Researcher: What surface does this minibinder cover on its target, the histone chaperone Anti-silencing function protein 1?

Target sequence: MSIVHLQNVEIINSKARFSDPYIFKVTFECIQPLDDDIEWKLIYVGSAESEEYDQELDSCMVGPVPVGVNSFEFEAEAPSPEKIPASDLLGVTVILLTAAYRDAEFIRVGYYVNNAYESEEMRENPPEEVQLDKQAACDAL

Starting binder: GVYTDLLKVTANNPEEMEREFEKALKFFKELNGEVSEEMRKIILLLMKRIFPGRPYSKSFVKKYLQ

In silico complex, binder last:
């Protein structure tokens, strides 16, 4: 789409816990007024092998769109781990940021994702069942 | 707990795809210590999700997809 130019997408919080929201600052330029909204989506690819595990984390309708540079922070909830195959929960995948106008996608930006235990001990000796967020027992003391 | 690390994909054309793939390999190697053959295949599948319908160059196909 020659009317809308994506200028920048920055991750506000590029290293976070699995359950933390994704915060993206989007900057785009519009050279003509648009009558309809732009639909922005953030999609987590649950498994590289099948689109059936894609999760739309959030969507945002942005409009009306004036001429000029526009910027906003796009915040999306973390993916639902129960909808991801256990074998794909840790490791590598992607997040897709898309924009569509009148149902036609014209922007697709990818982000490589690595999900892993922060602790070297847990990475080397992982529990049988994945433990995404564990409140430490010391928090209760 | 489990932490998420992100890296922006920057390639815009087929000539950049080799550099993008090598960038991805470096990223995952630094985070995981090594990149297995299985992980490499997963990364190639993911690149198709980022760049749907884009042709790969002949040199890229020969080097990484064959």
């Amino acid at each position: 789409m020659s009317i809308v130019h994506l200028q920048n997408v920055e991750i506000i919080n590029s290293k976070a816990r699995f359950s933390d929201p994704y915060i993206f600052k989007v900057t785009f330029e519009c050279i003509q007024p648009l009558d309809d909204d732009i639909e922005w989506k953030l999609i987590y690819v649950g498994s590289a092998e099948s689109e059936e595990y894609d999760q739309e984390l959030d969507s945002c309708m942005v409009g009306p769109v004036p001429v000029g540079v526009n910027s906003f922070e796009f915040e999306a909830e973390a993916p639902s781990p129960e909808k991801i195959p256990a074998s794909d929960l840790l490791g590598v995948t992607v997040i897709l940021l898309t924009a569509a106008y009148r149902d036609a996608e014209f922007i697709r930006v990818g982000y490589y994702v690595n999900n892993a235990y922060e602790s070297e001990e847990m990475r080397e000796n992982p529990p049988e069942e994945v433990q995404l967020d564990k409140q430490a027992a010391c928090d209760a003391l | 707990g489990v932490y998420t690390d992100l890296l922006k994909v920057t390639a815009n054309n087929p000539e950049e795809m080799e550099r993008e793939f090598e960038k991805a390999l470096k990223f995952f190697k630094e985070l995981n210590g090594e990149v297995s053959e299985e992980m490499r295949k997963i990364i190639l599948l993911l690149m198709k999700r980022i760049f749907p319908g884009r042709p790969y160059s002949k040199s890229f196909v020969k080097k990484y997809l064959q």

Modeller: Mostly beta strands and their neighbouring loops. The binder's first strand pairs with the target's backbone, while its helices cover a hydrophobic patch around target V92, V94 and Y112 and reach the acidic E51 and D54. All structures and outcomes here are computed predictions, with no binding measured.

Researcher: In the first round, do K8W and I50S together weaken or strengthen the association?

Modeller: They weaken the predicted association. Binder W8 rests against target Y111, as the lysine does. Binder S50 trades isoleucine's packing against target V94, G110 and Y112 for a hydrogen bond to the G110 backbone. Lost hydrophobic contact is a plausible cause, though the mutations are not separated.

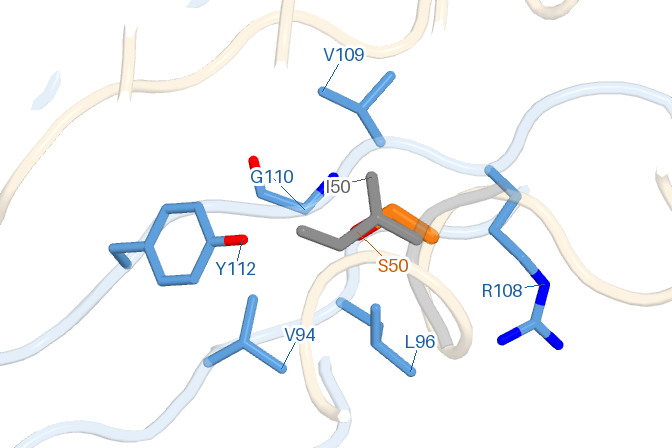
Close-up of I50S near target V94, G110 and Y112, with the old side chain gray, the new one orange and target residues blue. These views use one predicted model apiece and draw its polar contacts as dashes; the text counts only contacts that most of the models share.

Researcher: Do K29L and E34K improve the match with the target?

Modeller: Yes, predicted binding improves, and both carry forward in the best design so far. Neither binder position, 29 in the first helix or 34 in a loop, touches the target consistently before or after, so contacts do not explain the gain.

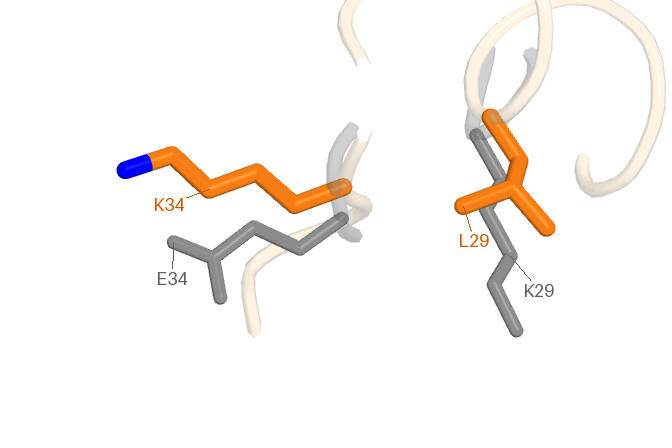
Close-up of K29L and E34K, with no target residue near enough to draw.

Researcher: What is the expected outcome of D5L with K8S?

Modeller: Probably diminished binding. On the binder's strand, D5 lies against target K15 and pairs with the N114 backbone, while binder K8 meets target V109 and Y111. Both replacements only graze the target, suggesting a looser strand, and either could be responsible.

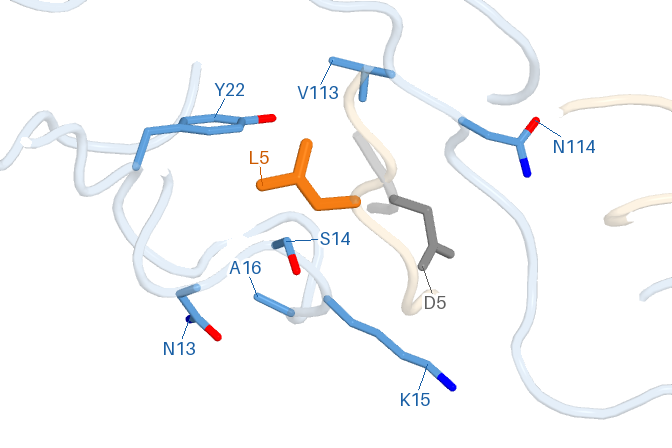
Close-up of D5L with target S14, K15 and N114.

Researcher: Is D5E likely to make the binder stickier?

Modeller: No, it is predicted to be less sticky. Binder E5 keeps the negative charge, the contact with target K15 and the backbone bond to target N114. The contacts offer no clear reason why the longer side chain fares worse.

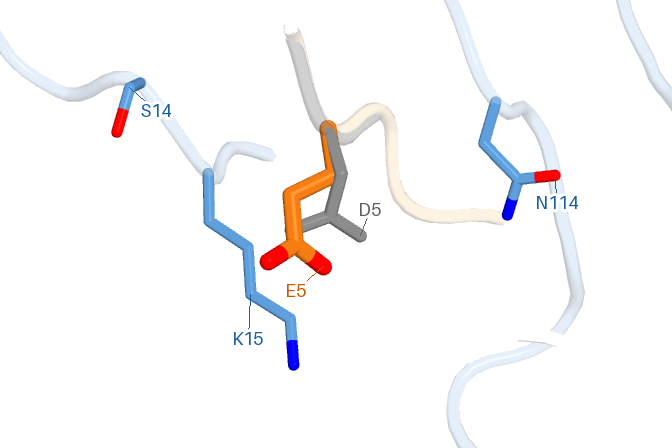
Close-up of D5E beside target S14, K15 and N114.

Researcher: True or false: the F28E variant and the best design so far bind about equally?

Modeller: False; the variant is predicted to bind far worse. From the binder's first helix, F28 nestles against target V92, Y112, V113 and N114, whereas glutamate makes no lasting contact. A charged group probably cannot replace the ring on this largely nonpolar patch.

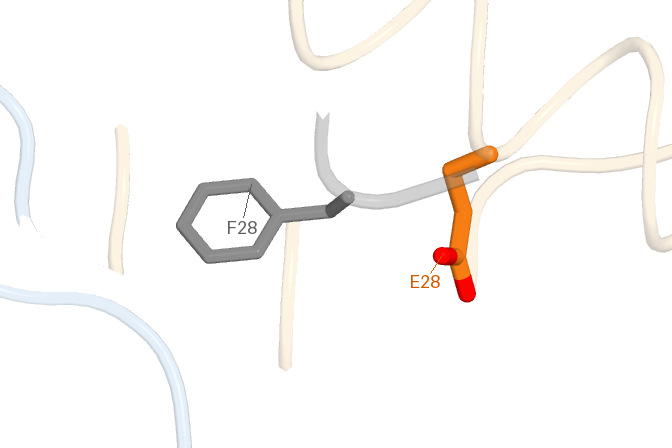
Close-up of F28E, with the old binder laid onto the new pose and no target residue near enough to draw.

Researcher: Would R49S count as an affinity-maturing mutation?

Modeller: No, it sharply erodes predicted affinity. R49, in the binder's second helix, forms salt bridges with target E51 and D54. Serine retains only the backbone hydrogen bond to target R108, and is presumably too short and lacks the charge to engage the acidic patch.

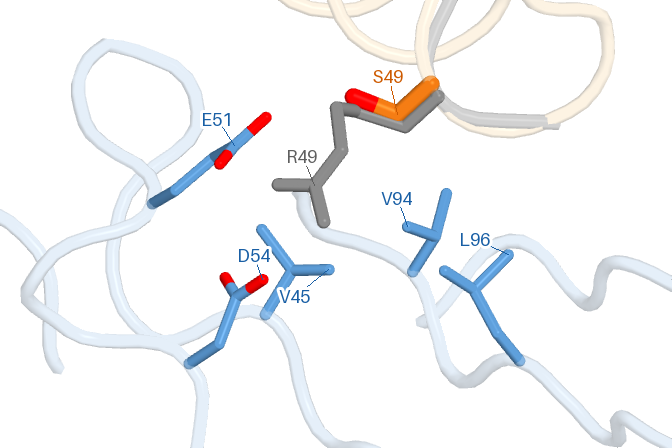
Close-up of R49S with target V45, E51 and D54.

Researcher: Do L6W and R49Y together weaken or strengthen the association?

Modeller: They greatly weaken it in the prediction. On the binder's strand, W6 keeps leucine's packing partners and adds others, including target F24 and I95, but loses the backbone bond to target S14. Binder Y49 touches target V45, E51 and L96 and hydrogen-bonds to D54, without the salt bridges. Extra packing apparently cannot offset the losses, though neither mutation can be singled out.

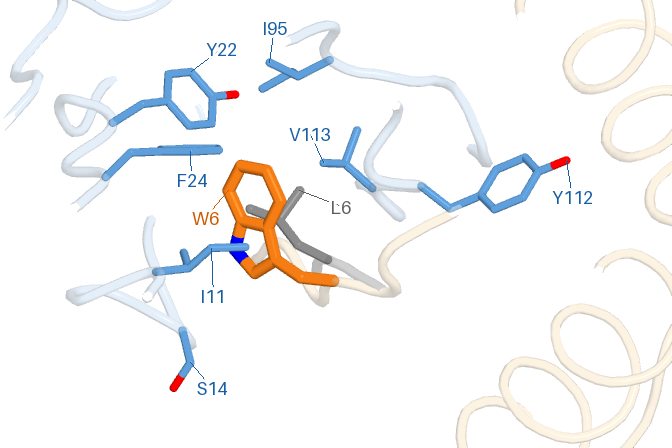
Close-up of L6W among target I11, Y22, F24 and I95.

Researcher: Does L7Q improve complementarity at the interface?

Modeller: No, modelled binding worsens. Either residue at this strand position pairs with the backbone of target Y112, but binder I43 loses its hydrogen bond to that tyrosine. A polar glutamine may unsettle the packing nearby.

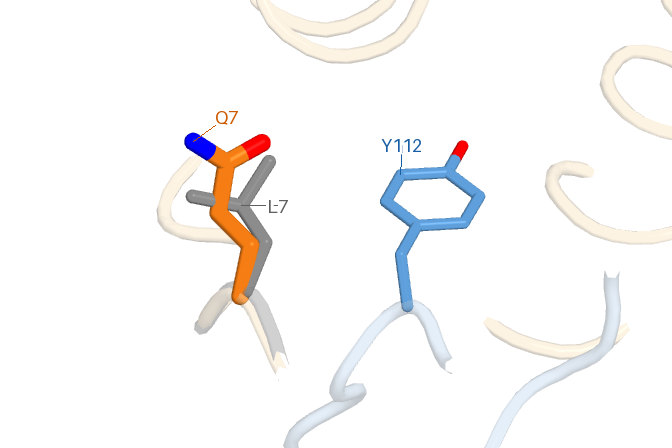
Close-up of L7Q beside target Y112.

Researcher: What outcome is expected from the round with A24D and I42L?

Modeller: Probably weaker binding, by the prediction. In the binder's helices, D24 keeps alanine's contact with target Y112 and adds a hydrogen bond, while L42 meets target V92 as isoleucine does. Binder L6 loses contact with target Y22 and V113. Burying a charge may cost more than the new bond repays, but the leucine could also contribute.

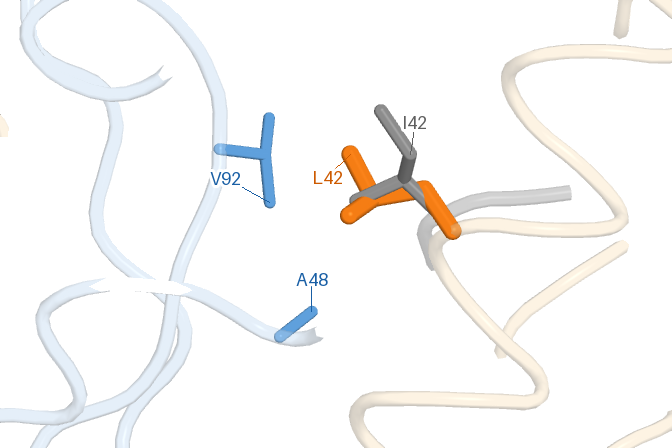
Close-up of I42L with target A48 and V92.

Researcher: Is I50E likely to make the binder stickier?

Modeller: No, it is expected to be far less sticky. Binder E50 touches target V109 and bonds to the G110 backbone but gives up V94 and Y112, and the binder's N-terminus loses contacts too. As with serine here, a hydrogen bond seems a poor substitute for hydrophobic packing.

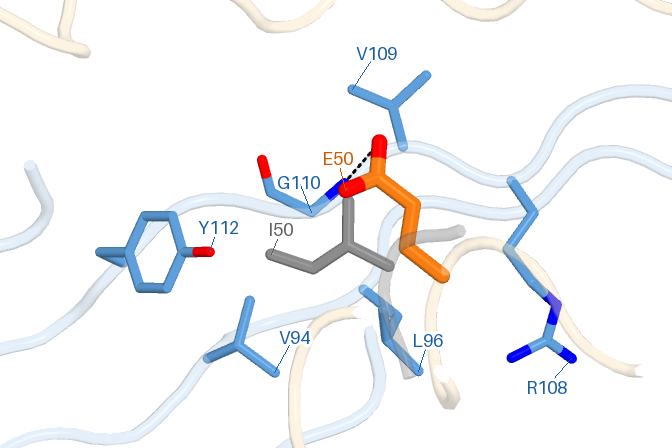
Close-up of I50E among target V94, V109, G110 and Y112.

Researcher: True or false: K8M binds about as well as the best design so far?

Modeller: False; it is predicted to bind better, and K8M carries forward. Binder M8 lies against target V109 and Y111 just as lysine does, and binder L46 gains contact with target Y112. Methionine offers similar reach without a charge, which may suit those hydrophobic neighbours.

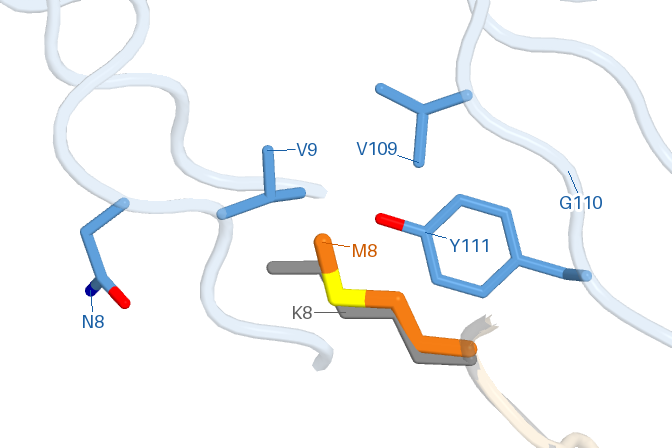
Close-up of K8M with target V109 and Y111.

Researcher: Would L45K mature affinity?

Modeller: No, computed affinity falls. In the binder's second helix, K45 keeps leucine's contacts with target A48 and E49 and adds a salt bridge to E49, while binder L46 loses target Y112. Water competes for charged groups, so the bridge may be worth less than the nonpolar packing.

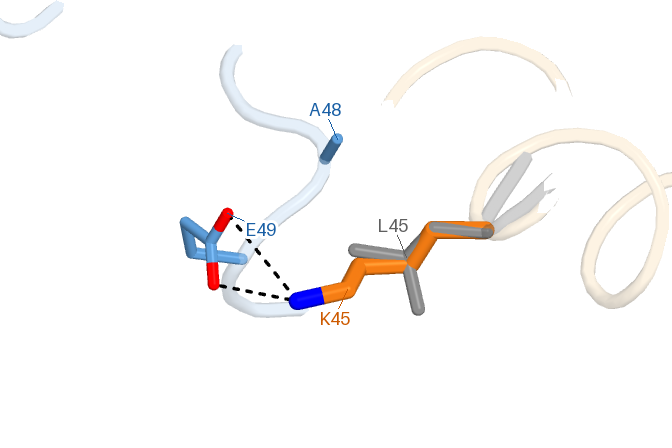
Close-up of L45K beside target A48 and E49.

Researcher: Does F27V weaken or strengthen the association?

Modeller: It weakens the predicted association greatly. F27, in the binder's first helix, only brushes target Y112 and N114, and valine has no stable contact. Binder M8 also loses target V109 and Y111, and binder V9 its backbone bond to target G110. The large ring may therefore support the binder's own fold and position its strand.

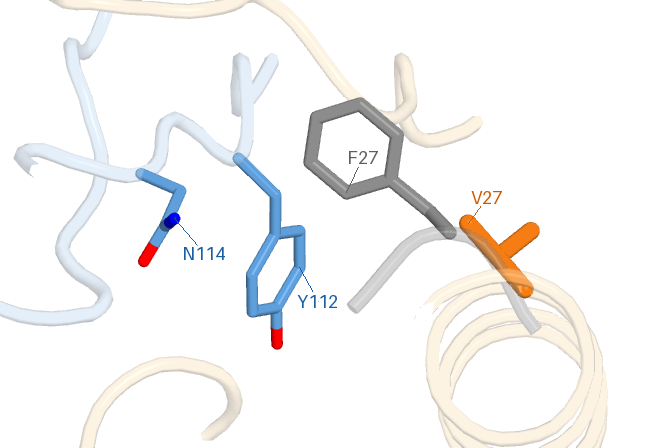
Close-up of F27V with target Y112 and N114.

Researcher: Does Y3Q improve the fit?

Modeller: No, predicted binding is about unchanged, so the mutation is not kept. Binder Q3 loses tyrosine's packing against target K15, A16, R17 and E118 but preserves the backbone bond to A116. The backbone seems to matter more here than the ring.

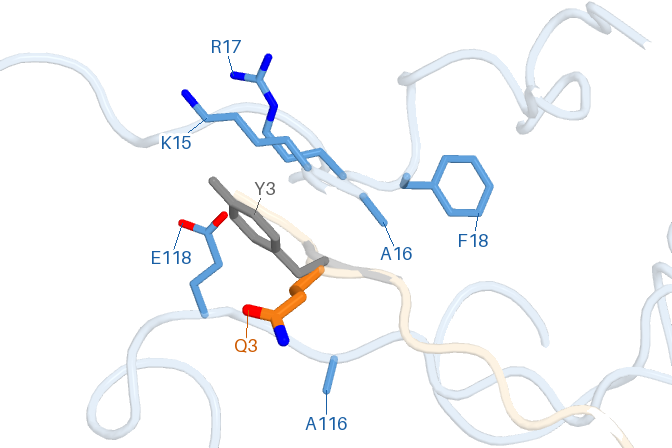
Close-up of Y3Q near target K15, R17, A116 and E118.

Researcher: What is the expected outcome of F27W?

Modeller: Probably unchanged binding, so binder F27 stays. Tryptophan sits more fully against target Y112 and N114, but binder V9 loses its packing against target G110, and binder L46 against target Y112. Set beside valine, this suggests that the position needs bulk, which either aromatic ring supplies.

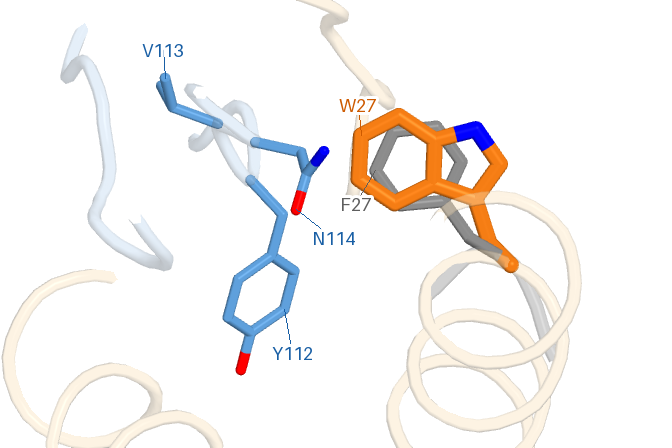
Close-up of F27W with target Y112, V113 and N114.

Researcher: Are Y3P and I42M together likely to make the binder stickier?

Modeller: No, it is predicted to be far less sticky. The binder shifts on the target, its P3 holds no contact, and its G1 and V2 lose backbone bonds to target E118 and F18. Binder M42 meets target A48 instead of V92. Proline lacks the amide hydrogen used in strand pairing, a plausible cause, although I42M may share the blame.

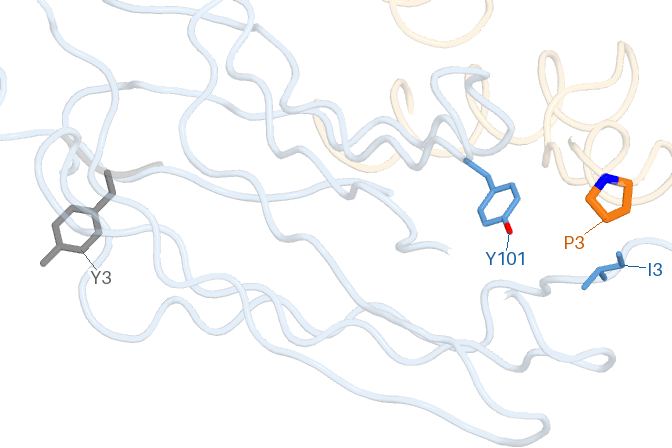
Close-up of Y3P with target I3 and Y101, the old binder laid onto the new pose.

Researcher: Which design is best overall?

Modeller: The one carrying K8M, K29L and E34K. It is predicted to bind far better than the start, with a confidently modelled interface.

Final binder: GVYTDLLMVTANNPEEMEREFEKALKFFLELNGKVSEEMRKIILLLMKRIFPGRPYSKSFVKKYLQ

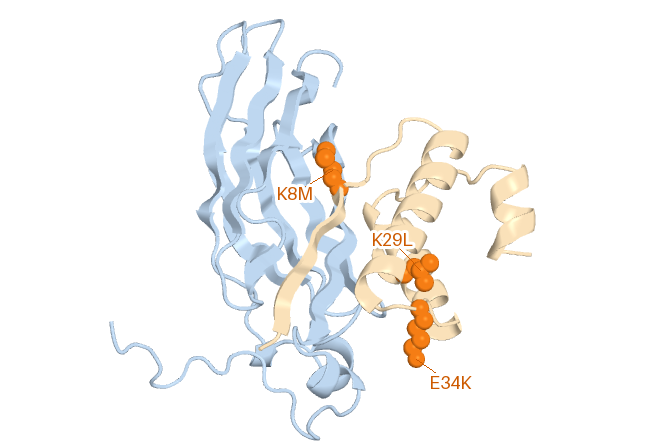
The whole final complex, with the target pale blue, the binder pale orange and side chains that differ from the start as orange spheres.

Researcher: What does this target want from a binder?

Modeller: The predictions favor an N-terminal strand with intact backbone pairing, aspartate at binder position 5, leucine at 7, and methionine at 8 against target V109 and Y111. From the binder's helices, they favor aromatic F28 and aliphatic I50 over the target's V92, V94 and Y112 patch, and positively charged R49 facing target E51 and D54. They also prefer a large aromatic at binder position 27, leucine at 45, and L29 with K34 away from the interface.

They disfavor polar replacements on the hydrophobic patch, losing the arginine's salt bridges, shrinking binder position 27 and, less certainly, proline in the strand. An added hydrogen bond or salt bridge does not raise predicted affinity here when it comes at the cost of a hydrophobic side chain.